# Side-chain changes in a minibinder against dTDP-6-deoxy-3,4-keto-hexulose isomerase

The target was dTDP-6-deoxy-3,4-keto-hexulose isomerase, a bacterial enzyme.

Target sequence: MVKIHPLADVQSENIGDGTQIWQYCVVLENAVIGKNCNINCQVLIENDVVIGDEVTIKPGVQVWDGVTLEDDVFVGPNVTFTNDLFPKSKNLSFELKRTLIKKGASIGANATILAGITVGENALIGAGSVLTKDVPANEIWVGNPAKFFKKLEND

The site examined here included strands carrying the hydrophobic Ile140, Val142 and Phe149, together with Lys147 and Lys150. Loops contributed Lys58, Phe74, Pro77, Ser106, Ala127 and the acidic Glu153 and Asp155, among others.

Starting binder sequence: GREADRAIIRALIELVRELAAEQSGSSSLVSMARDIIEVLEAFEANMDDEDNDNGVTVQDMINLAALYIDRAN

Modelled complex:
């Protein structure tokens, strides 16, 4: 059973069992959300978004078109995704840069994820980090700009 | 200074251990805690060598512990 708070505006019917969506969330019509997710208050989820199973999104996150969050991903409060690397351009050939957060990755509070970045499986991103390039699987990255700190060994 | 920084790292280690003990039902949170504690311990062990500068700071350690705290809560 999906639990939708009465003060949320949830337009999508593509939401898996066990998922909870809290106050003041907005979930647009074409979004896909898996099972047993916890979507905290004040989260925006746009149309071209796919969220897997067991995902936690903490408050104040906007999940723009083109973002995919795979199973077991944790998104900390006020994490910022971007979906256009060069917003001042009036480029008629604009393409949505797709961002992929792979299974099991954890993104710390207030991190910024630039458009088009892939964060690998089980990666740990320290709070306040600014990711300017892809993060490989099983790595810990911290800082602004974010830098490799350590590789986790249990592949 | 360095004594204060060491006290911070030790407090972070104890905090992560305490929260992890409450997560016995989640193998991924227990595993994450172990990995973060190993990082904190390695950082503490190298604090006396100012020439061992890989650009990683006490604030970076605080930010890693903060990730765990948010995920565990």
């Amino acid at each position: 059973m999906v639990k939708i708070h009465p003060l949320a505006d949830v337009q999508s019917e593509n939401i898996g069992d066990g998922t909870q969506i809290w106050q003041y969330c907005v979930v647009l019509e074409n979004a896909v959300i898996g099972k047993n997710c916890n979507i905290n208050c004040q989260v925006l989820i746009e149309n071209d978004v796919v969220i897997g199973d067991e995902v936690t999104i903490k408050p104040g996150v906007q999940v723009w078109d083109g973002v995919t969050l795979e199973d077991d991903v944790f998104v900390g409060p006020n994490v910022t995704f971007t979906n256009d690397l060069f917003p001042k351009s009036k480029n008629l050939s604009f393409e949505l840069k797709r961002t992929l957060i792979k299974k099991g990755a954890s993104i710390g509070a207030n991190a910024t994820i630039l458009a088009g970045i892939t964060v690998g499986e089980n990666a740990l991103i320290g709070a306040g980090s600014v990711l300017t390039k892809d993060v490989p699987a099983n790595e810990i990255w911290v800082g602004n700009p974010a830098k490799f700190f350590k590789k986790l060994e249990n592949d | 200074g360095r004594e204060a920084d060491r006290a911070i790292i030790r407090a972070l280690i104890e905090l992560v251990r305490e929260l992890a003990a409450e997560q016995s039902g989640s193998s991924s949170l227990v595993s994450m805690a172990r990995d973060i504690i190993e990082v904190l311990e390695a950082f503490e062990a190298n604090m006396d060598d100012e020439d061992n500068d890989n650009g990683v700071t006490v604030q970076d350690m605080i930010n890693l512990a903060a990730l765990y705290i948010d995920r565990a809560n």

This helical, 73-residue minibinder could not be placed on the target with confidence. Each variant was made from the best design so far and compared with it. All structures and effects on binding came from computation, and none was measured.

## Val56Thr

Val56Thr, in a binder loop, left predicted binding unchanged. Threonine keeps the branched shape of valine but exchanges a methyl group for a hydroxyl. Neither design had a reliable position on the target, so there were no contacts to compare, and the change was not kept.

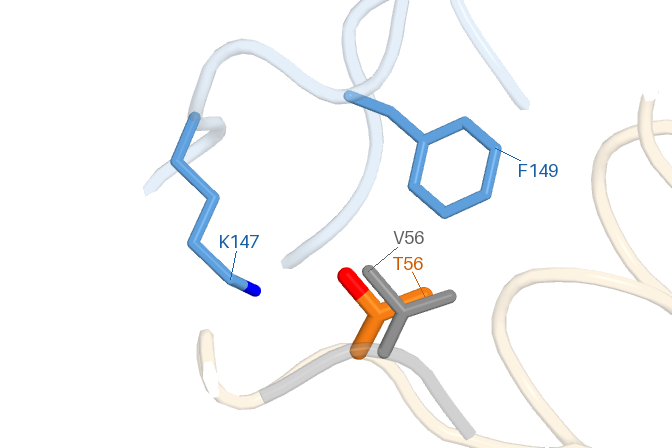
Val56Thr is shown with the old side chain in gray, the new one in orange, and target residues Lys147 and Phe149 in blue. Each close-up shows one of several predicted models, with close polar atoms joined by dashes; a bond that most other predictions lack is treated as absent in the text.

## Ser27Pro

Ser27Pro, in the binder's second helix, was predicted to be harmless but brought no gain. Proline restricts the backbone and is generally tolerated best near the start of a helix. Placement on the target remained uncertain, and Ser27 was retained.

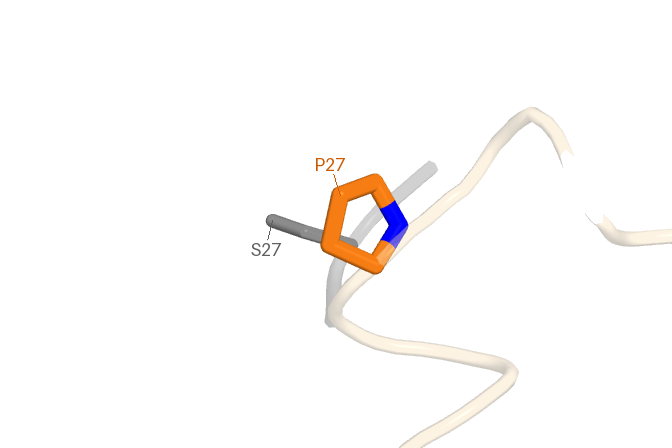
Ser27Pro is shown with no target residue near enough to draw.

## Leu67Glu

With Leu67Glu, in the binder's third helix, predicted binding was reduced. The change put a negative charge in place of a hydrophobic side chain and may have removed a useful nonpolar surface, although neither design was docked reliably enough to show this. The starting sequence remained the best design so far.

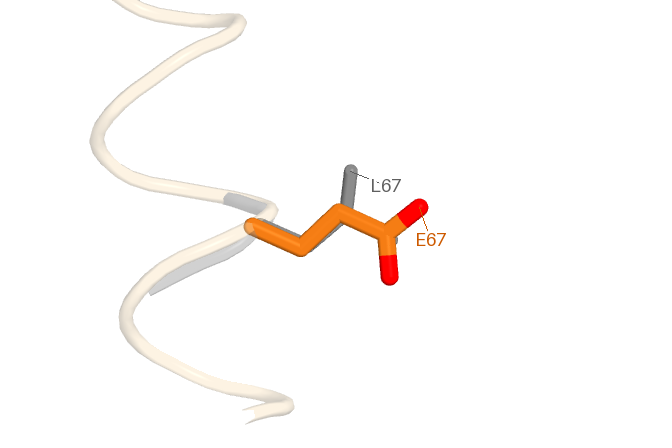
Leu67Glu is shown with the old binder laid onto the new pose and no target residue within drawing range.

## Val56Met

The binder loop change Val56Met made no appreciable difference to predicted binding. A longer, more flexible hydrophobic side chain did no more than threonine to define how the binder sat on the target, and valine stayed.

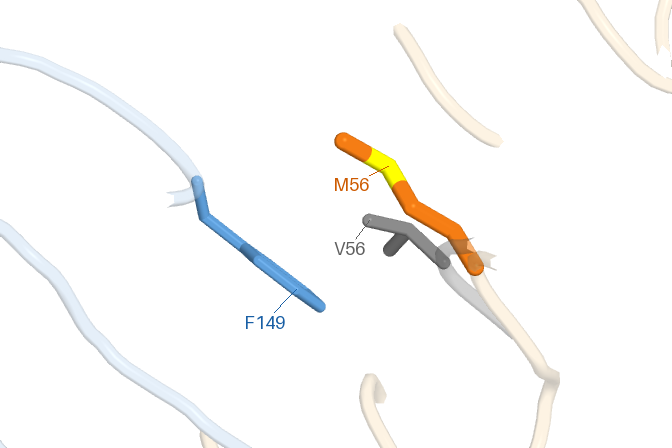
Val56Met is shown with target Phe149.

## Ala42His

Ala42His, in the binder's second helix, improved predicted binding. The binder now took up a defined position, with His42 grazing target Phe149. An imidazole ring offers an aromatic neighbor more surface than the methyl group of alanine does, which may have helped, but so light a contact did not fully explain the gain. His42 was carried forward.

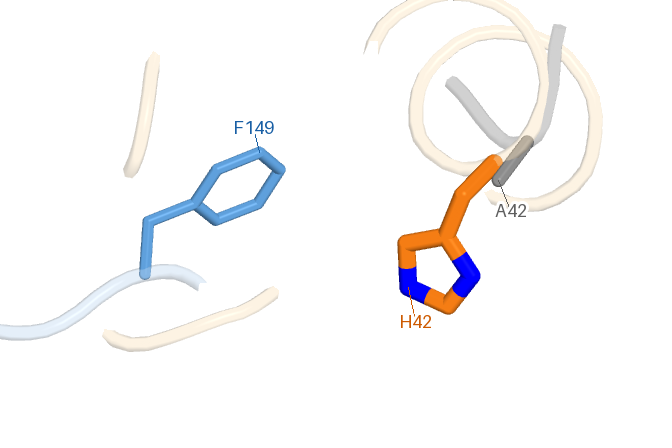
Ala42His appears alongside target Phe149.

## Phe43Ile

Phe43Ile, at the next position of the same helix, was predicted to be harmful. Binder Phe43 had rested against target Phe149, and with isoleucine the complex was no longer well defined. The smaller, branched side chain probably could not reproduce the packing between the two aromatic rings. Phe43 was retained.

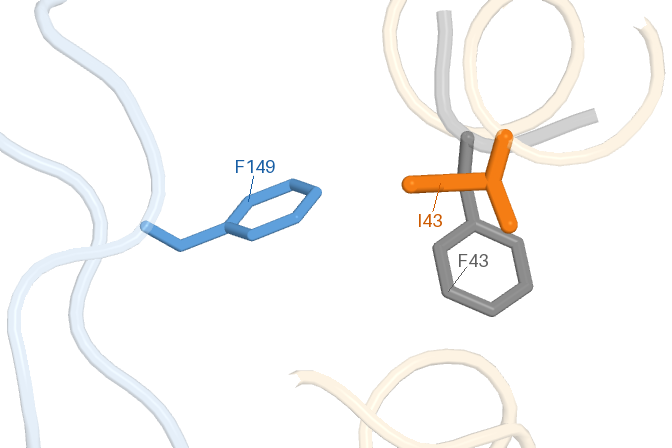
Phe43Ile is drawn with target Phe149.

## Asn63Val

Asn63Val, in the binder's third helix, greatly reduced predicted binding. Asn63 had lain against target Ala127 and formed hydrogen bonds to its backbone through both main chain and side chain. The variant had no dependable placement. Valine lacks the side-chain amide, and its branching close to the backbone may also have hindered the approach to this target loop. The change was discarded.

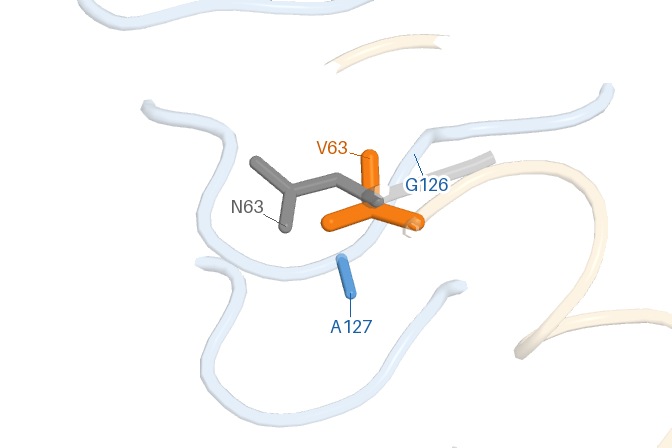
Asn63Val is shown with target Gly126 and Ala127.

## Asn54Trp/Leu64Glu

The pair Asn54Trp/Leu64Glu was predicted to be very harmful. Binder loop residue Asn54 had contacted target Lys147, and Leu64 in the third helix had packed against target Ile140. Afterward the binder could not be positioned reliably. A carboxylate is a poor partner for isoleucine, and tryptophan may have been too bulky for the loop, but the two effects could not be separated. Neither change was kept.

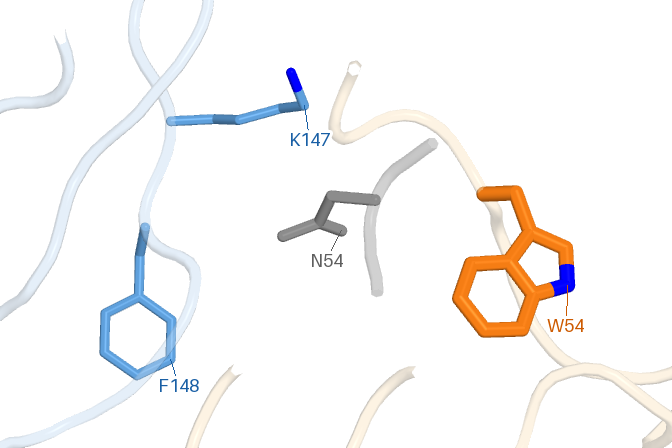
Asn54Trp is shown with target Lys147 and Phe148, with the variant laid onto the earlier design's pose.

## Leu29Lys/Ser31Arg

Leu29Lys/Ser31Arg, both in the binder's second helix, improved predicted binding. Neither position touched the target consistently before or after, so direct contacts did not explain the result. Added positive charge on this acidic binder might have eased its approach to the target's acidic C-terminal end, though this was conjecture and neither change was tested alone. Both were carried forward with His42.

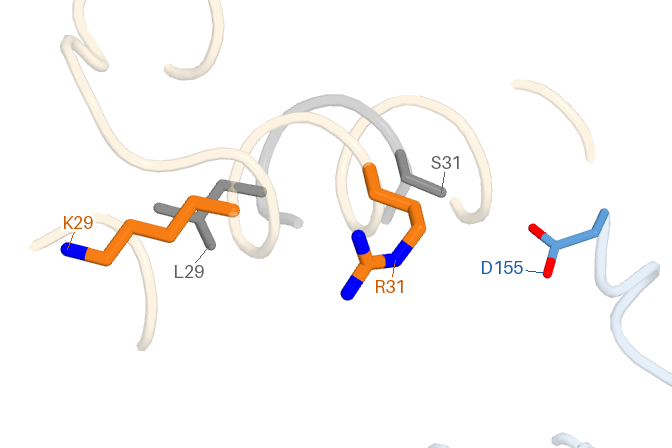
Leu29Lys and Ser31Arg are shown with target Asp155.

## Arg71Tyr

Arg71Tyr, near the end of the binder's third helix, was predicted to be helpful. Arginine had packed against target Phe74 and formed a hydrogen bond to target Ser106, whereas tyrosine kept only the Phe74 contact. A gain despite the lost bond suggested that an aromatic partner for Phe74 was worth more here than the polar link. The Tyr71 variant became the best design so far.

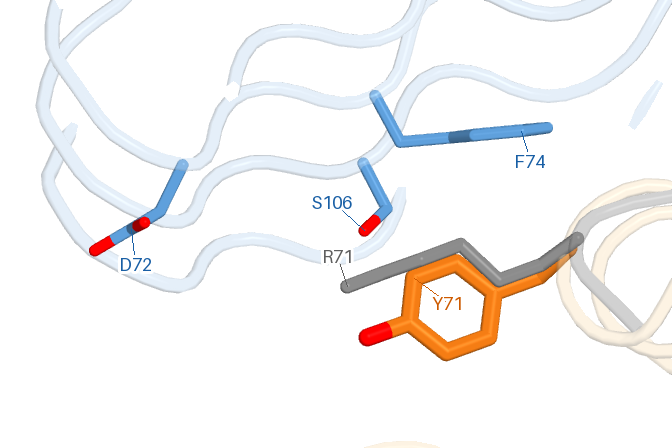
Arg71Tyr is drawn with target Asp72, Phe74 and Ser106.

## Asn54Leu

After the binder loop change Asn54Leu, predicted binding was reduced. In the best design so far, Asn54 formed a hydrogen bond to the backbone of target Phe148. Leucine, whose side chain cannot make such a bond, leaned on target Phe149 instead, and the salt bridge from binder Asp60 to target Lys147 also disappeared. The new hydrophobic contact apparently did not make up for these polar ones, and Asn54 stayed.

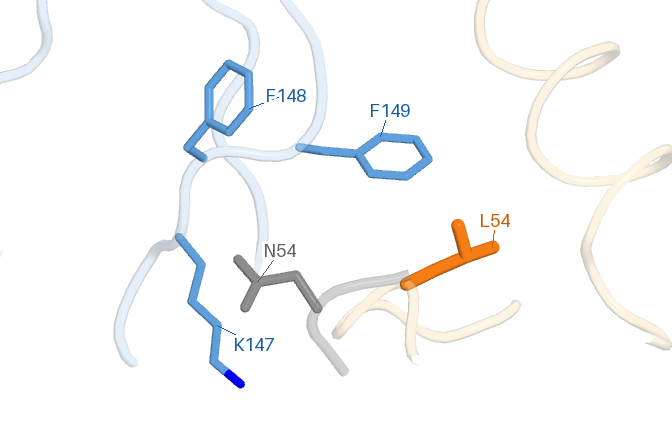
Asn54Leu appears with target Lys147, Phe148 and Phe149.

## Asp70Glu

Asp70Glu, in the binder's third helix, reduced predicted binding. Both residues lay against target Phe74 and Pro77, but the hydrogen bond from the backbone of binder residue 70 to target Lys58 was lost. Since the charge was the same, the extra methylene group may have shifted the end of the helix against the target loops. Aspartate was retained.

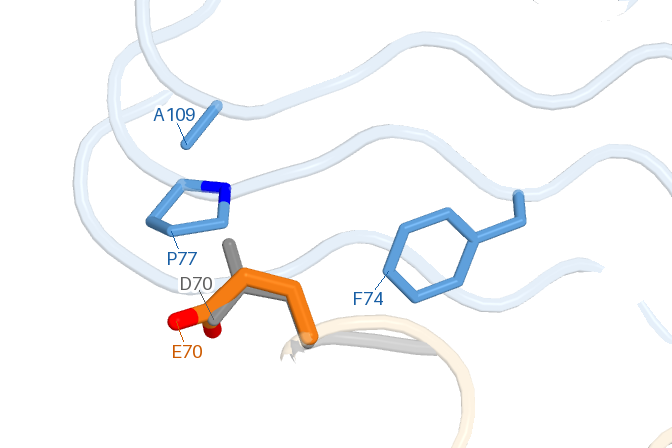
Asp70Glu is shown with target Phe74, Pro77 and Ala109.

## Leu64Tyr

Leu64Tyr, in the binder's third helix, caused a large reduction in predicted binding. Leucine had fitted against target Ile140, and with tyrosine no reliable complex emerged. The larger, rigid ring and its hydroxyl probably did not suit this nonpolar spot. The earlier variant containing Glu64 was also consistent with a preference for leucine, although it carried a second change. Leu64 was kept.

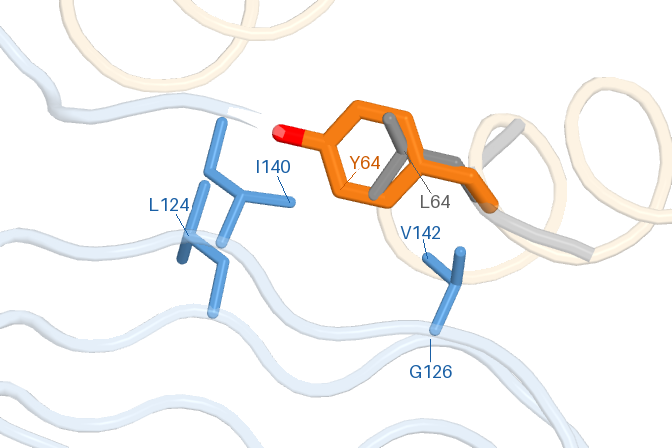
Leu64Tyr is drawn with target Leu124, Gly126, Ile140 and Val142.

## Phe43Met

The second-helix change Phe43Met was predicted to be harmful. Methionine did not maintain the contact that binder Phe43 had made with target Phe149. Hydrogen bonds were also lost from binder Asn54 to the target Phe148 backbone and from the binder Asn73 backbone to target Lys58. Together with the isoleucine result, this suggested that hydrophobicity alone was insufficient and that the ring helped to seat the binder. The change was dropped.

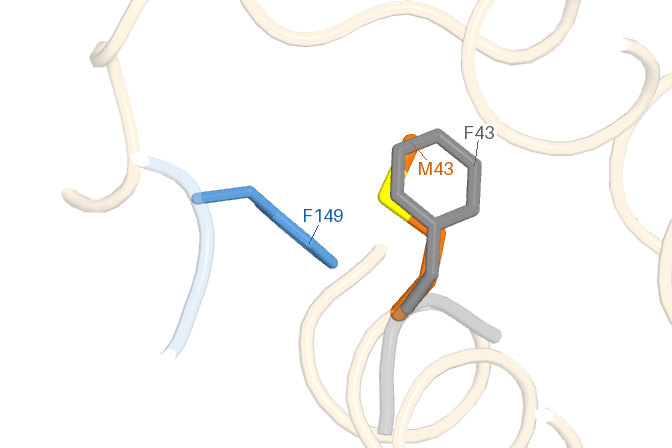
Phe43Met is shown with target Phe149.

## Phe43Leu/Asp70Glu

With Phe43Leu/Asp70Glu, predicted binding was sharply reduced. Binder Phe43 had engaged target Phe149, and Asp70 had engaged target Lys58, Phe74 and Pro77, but the variant lacked a well-defined position. Asp70Glu alone had cost less in the same background, so Leu43 probably added to the damage, in line with the other replacements of this ring. Neither change was adopted.

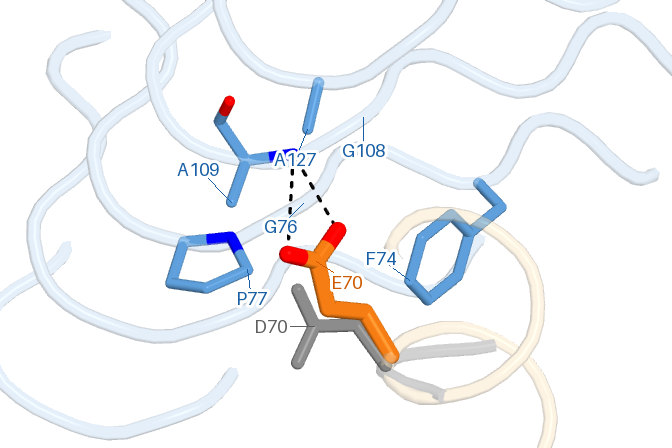
Asp70Glu is shown with target Phe74, Gly76, Pro77, Gly108, Ala109 and Ala127.

## Val39Ala

Val39Ala, in the binder's second helix, greatly improved predicted binding. Valine had pressed against target Ile140, Phe149 and Lys150, while alanine only brushed the same residues. One reading was that valine had crowded this spot and that a smaller side chain let the surrounding interface settle. Alanine also favors a helix more than valine does, which may have contributed. Ala39 was carried forward.

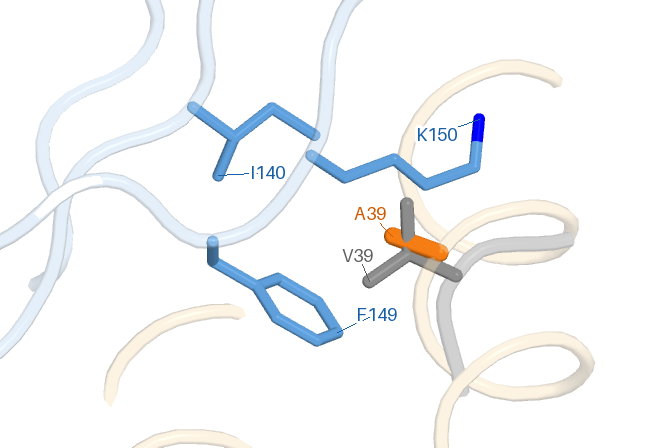
Val39Ala appears with target Ile140, Phe149 and Lys150.

## Ala39Met

Ala39Met, at the same binder position, greatly reduced predicted binding. Methionine restored fuller contact with target Ile140, Phe149 and Lys150. Because methionine is itself a good helix former, the result pointed to size, more than helix preference, as the likely advantage of alanine. Both larger side chains had touched the target more and fared worse, and Ala39 stayed.

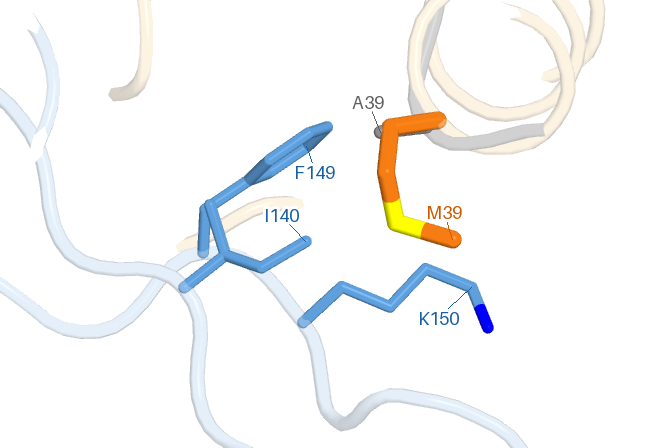
Ala39Met is drawn with target Ile140, Phe149 and Lys150.

## Glu38Asp/Val56Ile

Glu38Asp/Val56Ile left predicted binding essentially unchanged. In the binder's second helix, Glu38 had sat near the like charge of target Glu153, whereas the shorter aspartate lightly touched target Lys150. In the loop, Ile56 kept valine's contacts with target Val142 and Phe149 and also reached Lys147.

The backbone of binder Gly55 gained a hydrogen bond to target Lys147, but binder Asn54 lost its bond to the Phe148 backbone and binder Asp60 lost its salt bridge to Lys147. Gains and losses may have offset each other, and the pair was not kept.

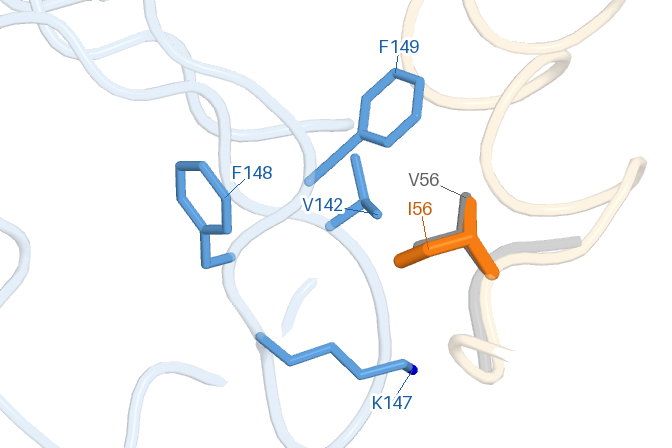
Val56Ile is shown with target Val142, Lys147, Phe148 and Phe149.

## Val56Ile/Ile69Val

Val56Ile/Ile69Val was predicted to be harmless, with no clear benefit. Binder position 69, in the third helix, made no lasting target contact with either side chain. Ile56 again added target Lys147 to its contacts with Val142 and Phe149, and binder Leu64 now reached Phe149.

As before, the binder gained the Gly55 hydrogen bond and lost the Asn54 bond and the Asp60 salt bridge. This recurrence suggested that the shared Val56Ile change rearranged the loop's contacts, although it was never tested alone. Neither change was carried forward.

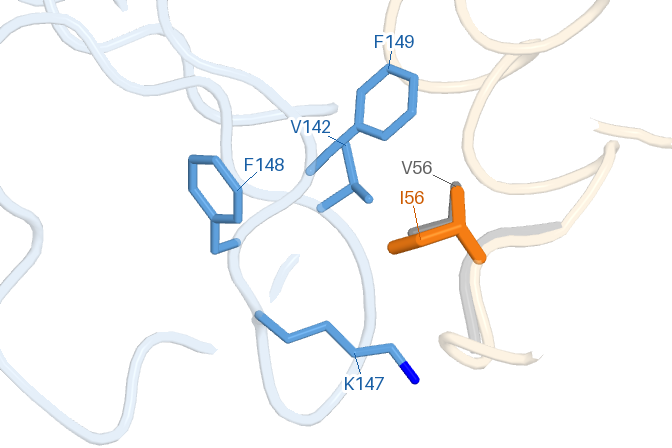
Val56Ile appears with target Val142, Lys147, Phe148 and Phe149.

## Leu29Lys/Ser31Arg/Val39Ala/Ala42His/Arg71Tyr

The best design overall combined these five changes. Its predicted binding was greatly improved over the start, and its interface was modelled with confidence.

Final binder sequence: GREADRAIIRALIELVRELAAEQSGSSSKVRMARDIIEALEHFEANMDDEDNDNGVTVQDMINLAALYIDYAN

Binder His42, Phe43, Val56 and Met61 gathered around target Phe149, and His42 also met target Lys150. Binder Leu64 lay against target Ile140, while Val56 and Asp60 covered target Val142. Further along the third helix, Leu67 contacted target Phe74, Ser106, Gly108 and Leu124, a largely nonpolar setting that may explain the earlier result with glutamate.

Elsewhere, binder Arg34 formed a salt bridge with target Asp155, binder Asp35 rested on target Leu152, and the binder Asn73 backbone bonded to target Lys58. Binder Glu38 remained close to the negatively charged target Glu153.

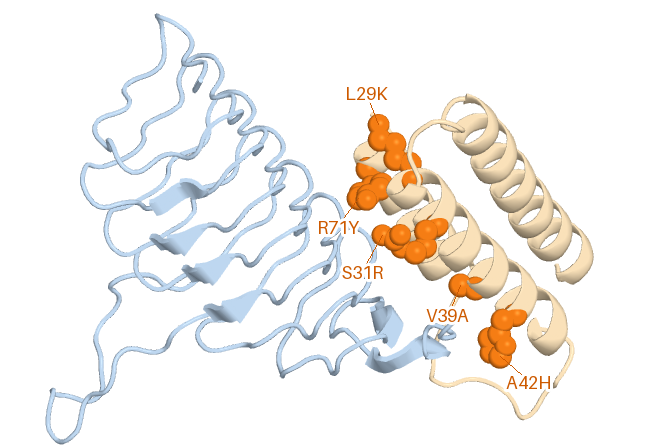
The whole final complex is shown with the target in pale blue, the binder in pale orange, and side chains that differ from the start as orange spheres.

## What the target wants from a binder

The predictions favored rings against the target's phenylalanines: binder Phe43 and His42 at Phe149, and Tyr71 at Phe74. They favored leucine at binder positions 64 and 67, facing target Ile140 and the surface around Phe74 and Leu124. Position 39 did best with alanine, which apparently left room for its neighbors to pack.

Short polar side chains were preferred at binder Asn63, against the target Ala127 backbone, at Asn54, beside the Phe148 backbone, and at Asp70, against Phe74 and Pro77. The Asn54 hydrogen bond and the salt bridge from binder Asp60 to target Lys147 appeared replaceable when other contacts to Lys147 formed. Lys29 and Arg31 in the binder were favored as a pair, without steady contacts to explain why.

The predictions argued against larger side chains at binder position 39, nonaromatic replacements at 43, tyrosine at 64, hydrophobic replacements for Asn54 or Asn63, and glutamate at 67, 70 and probably 64. Across this site, they favored side chains matched to the local size and chemistry over those that simply made more contact.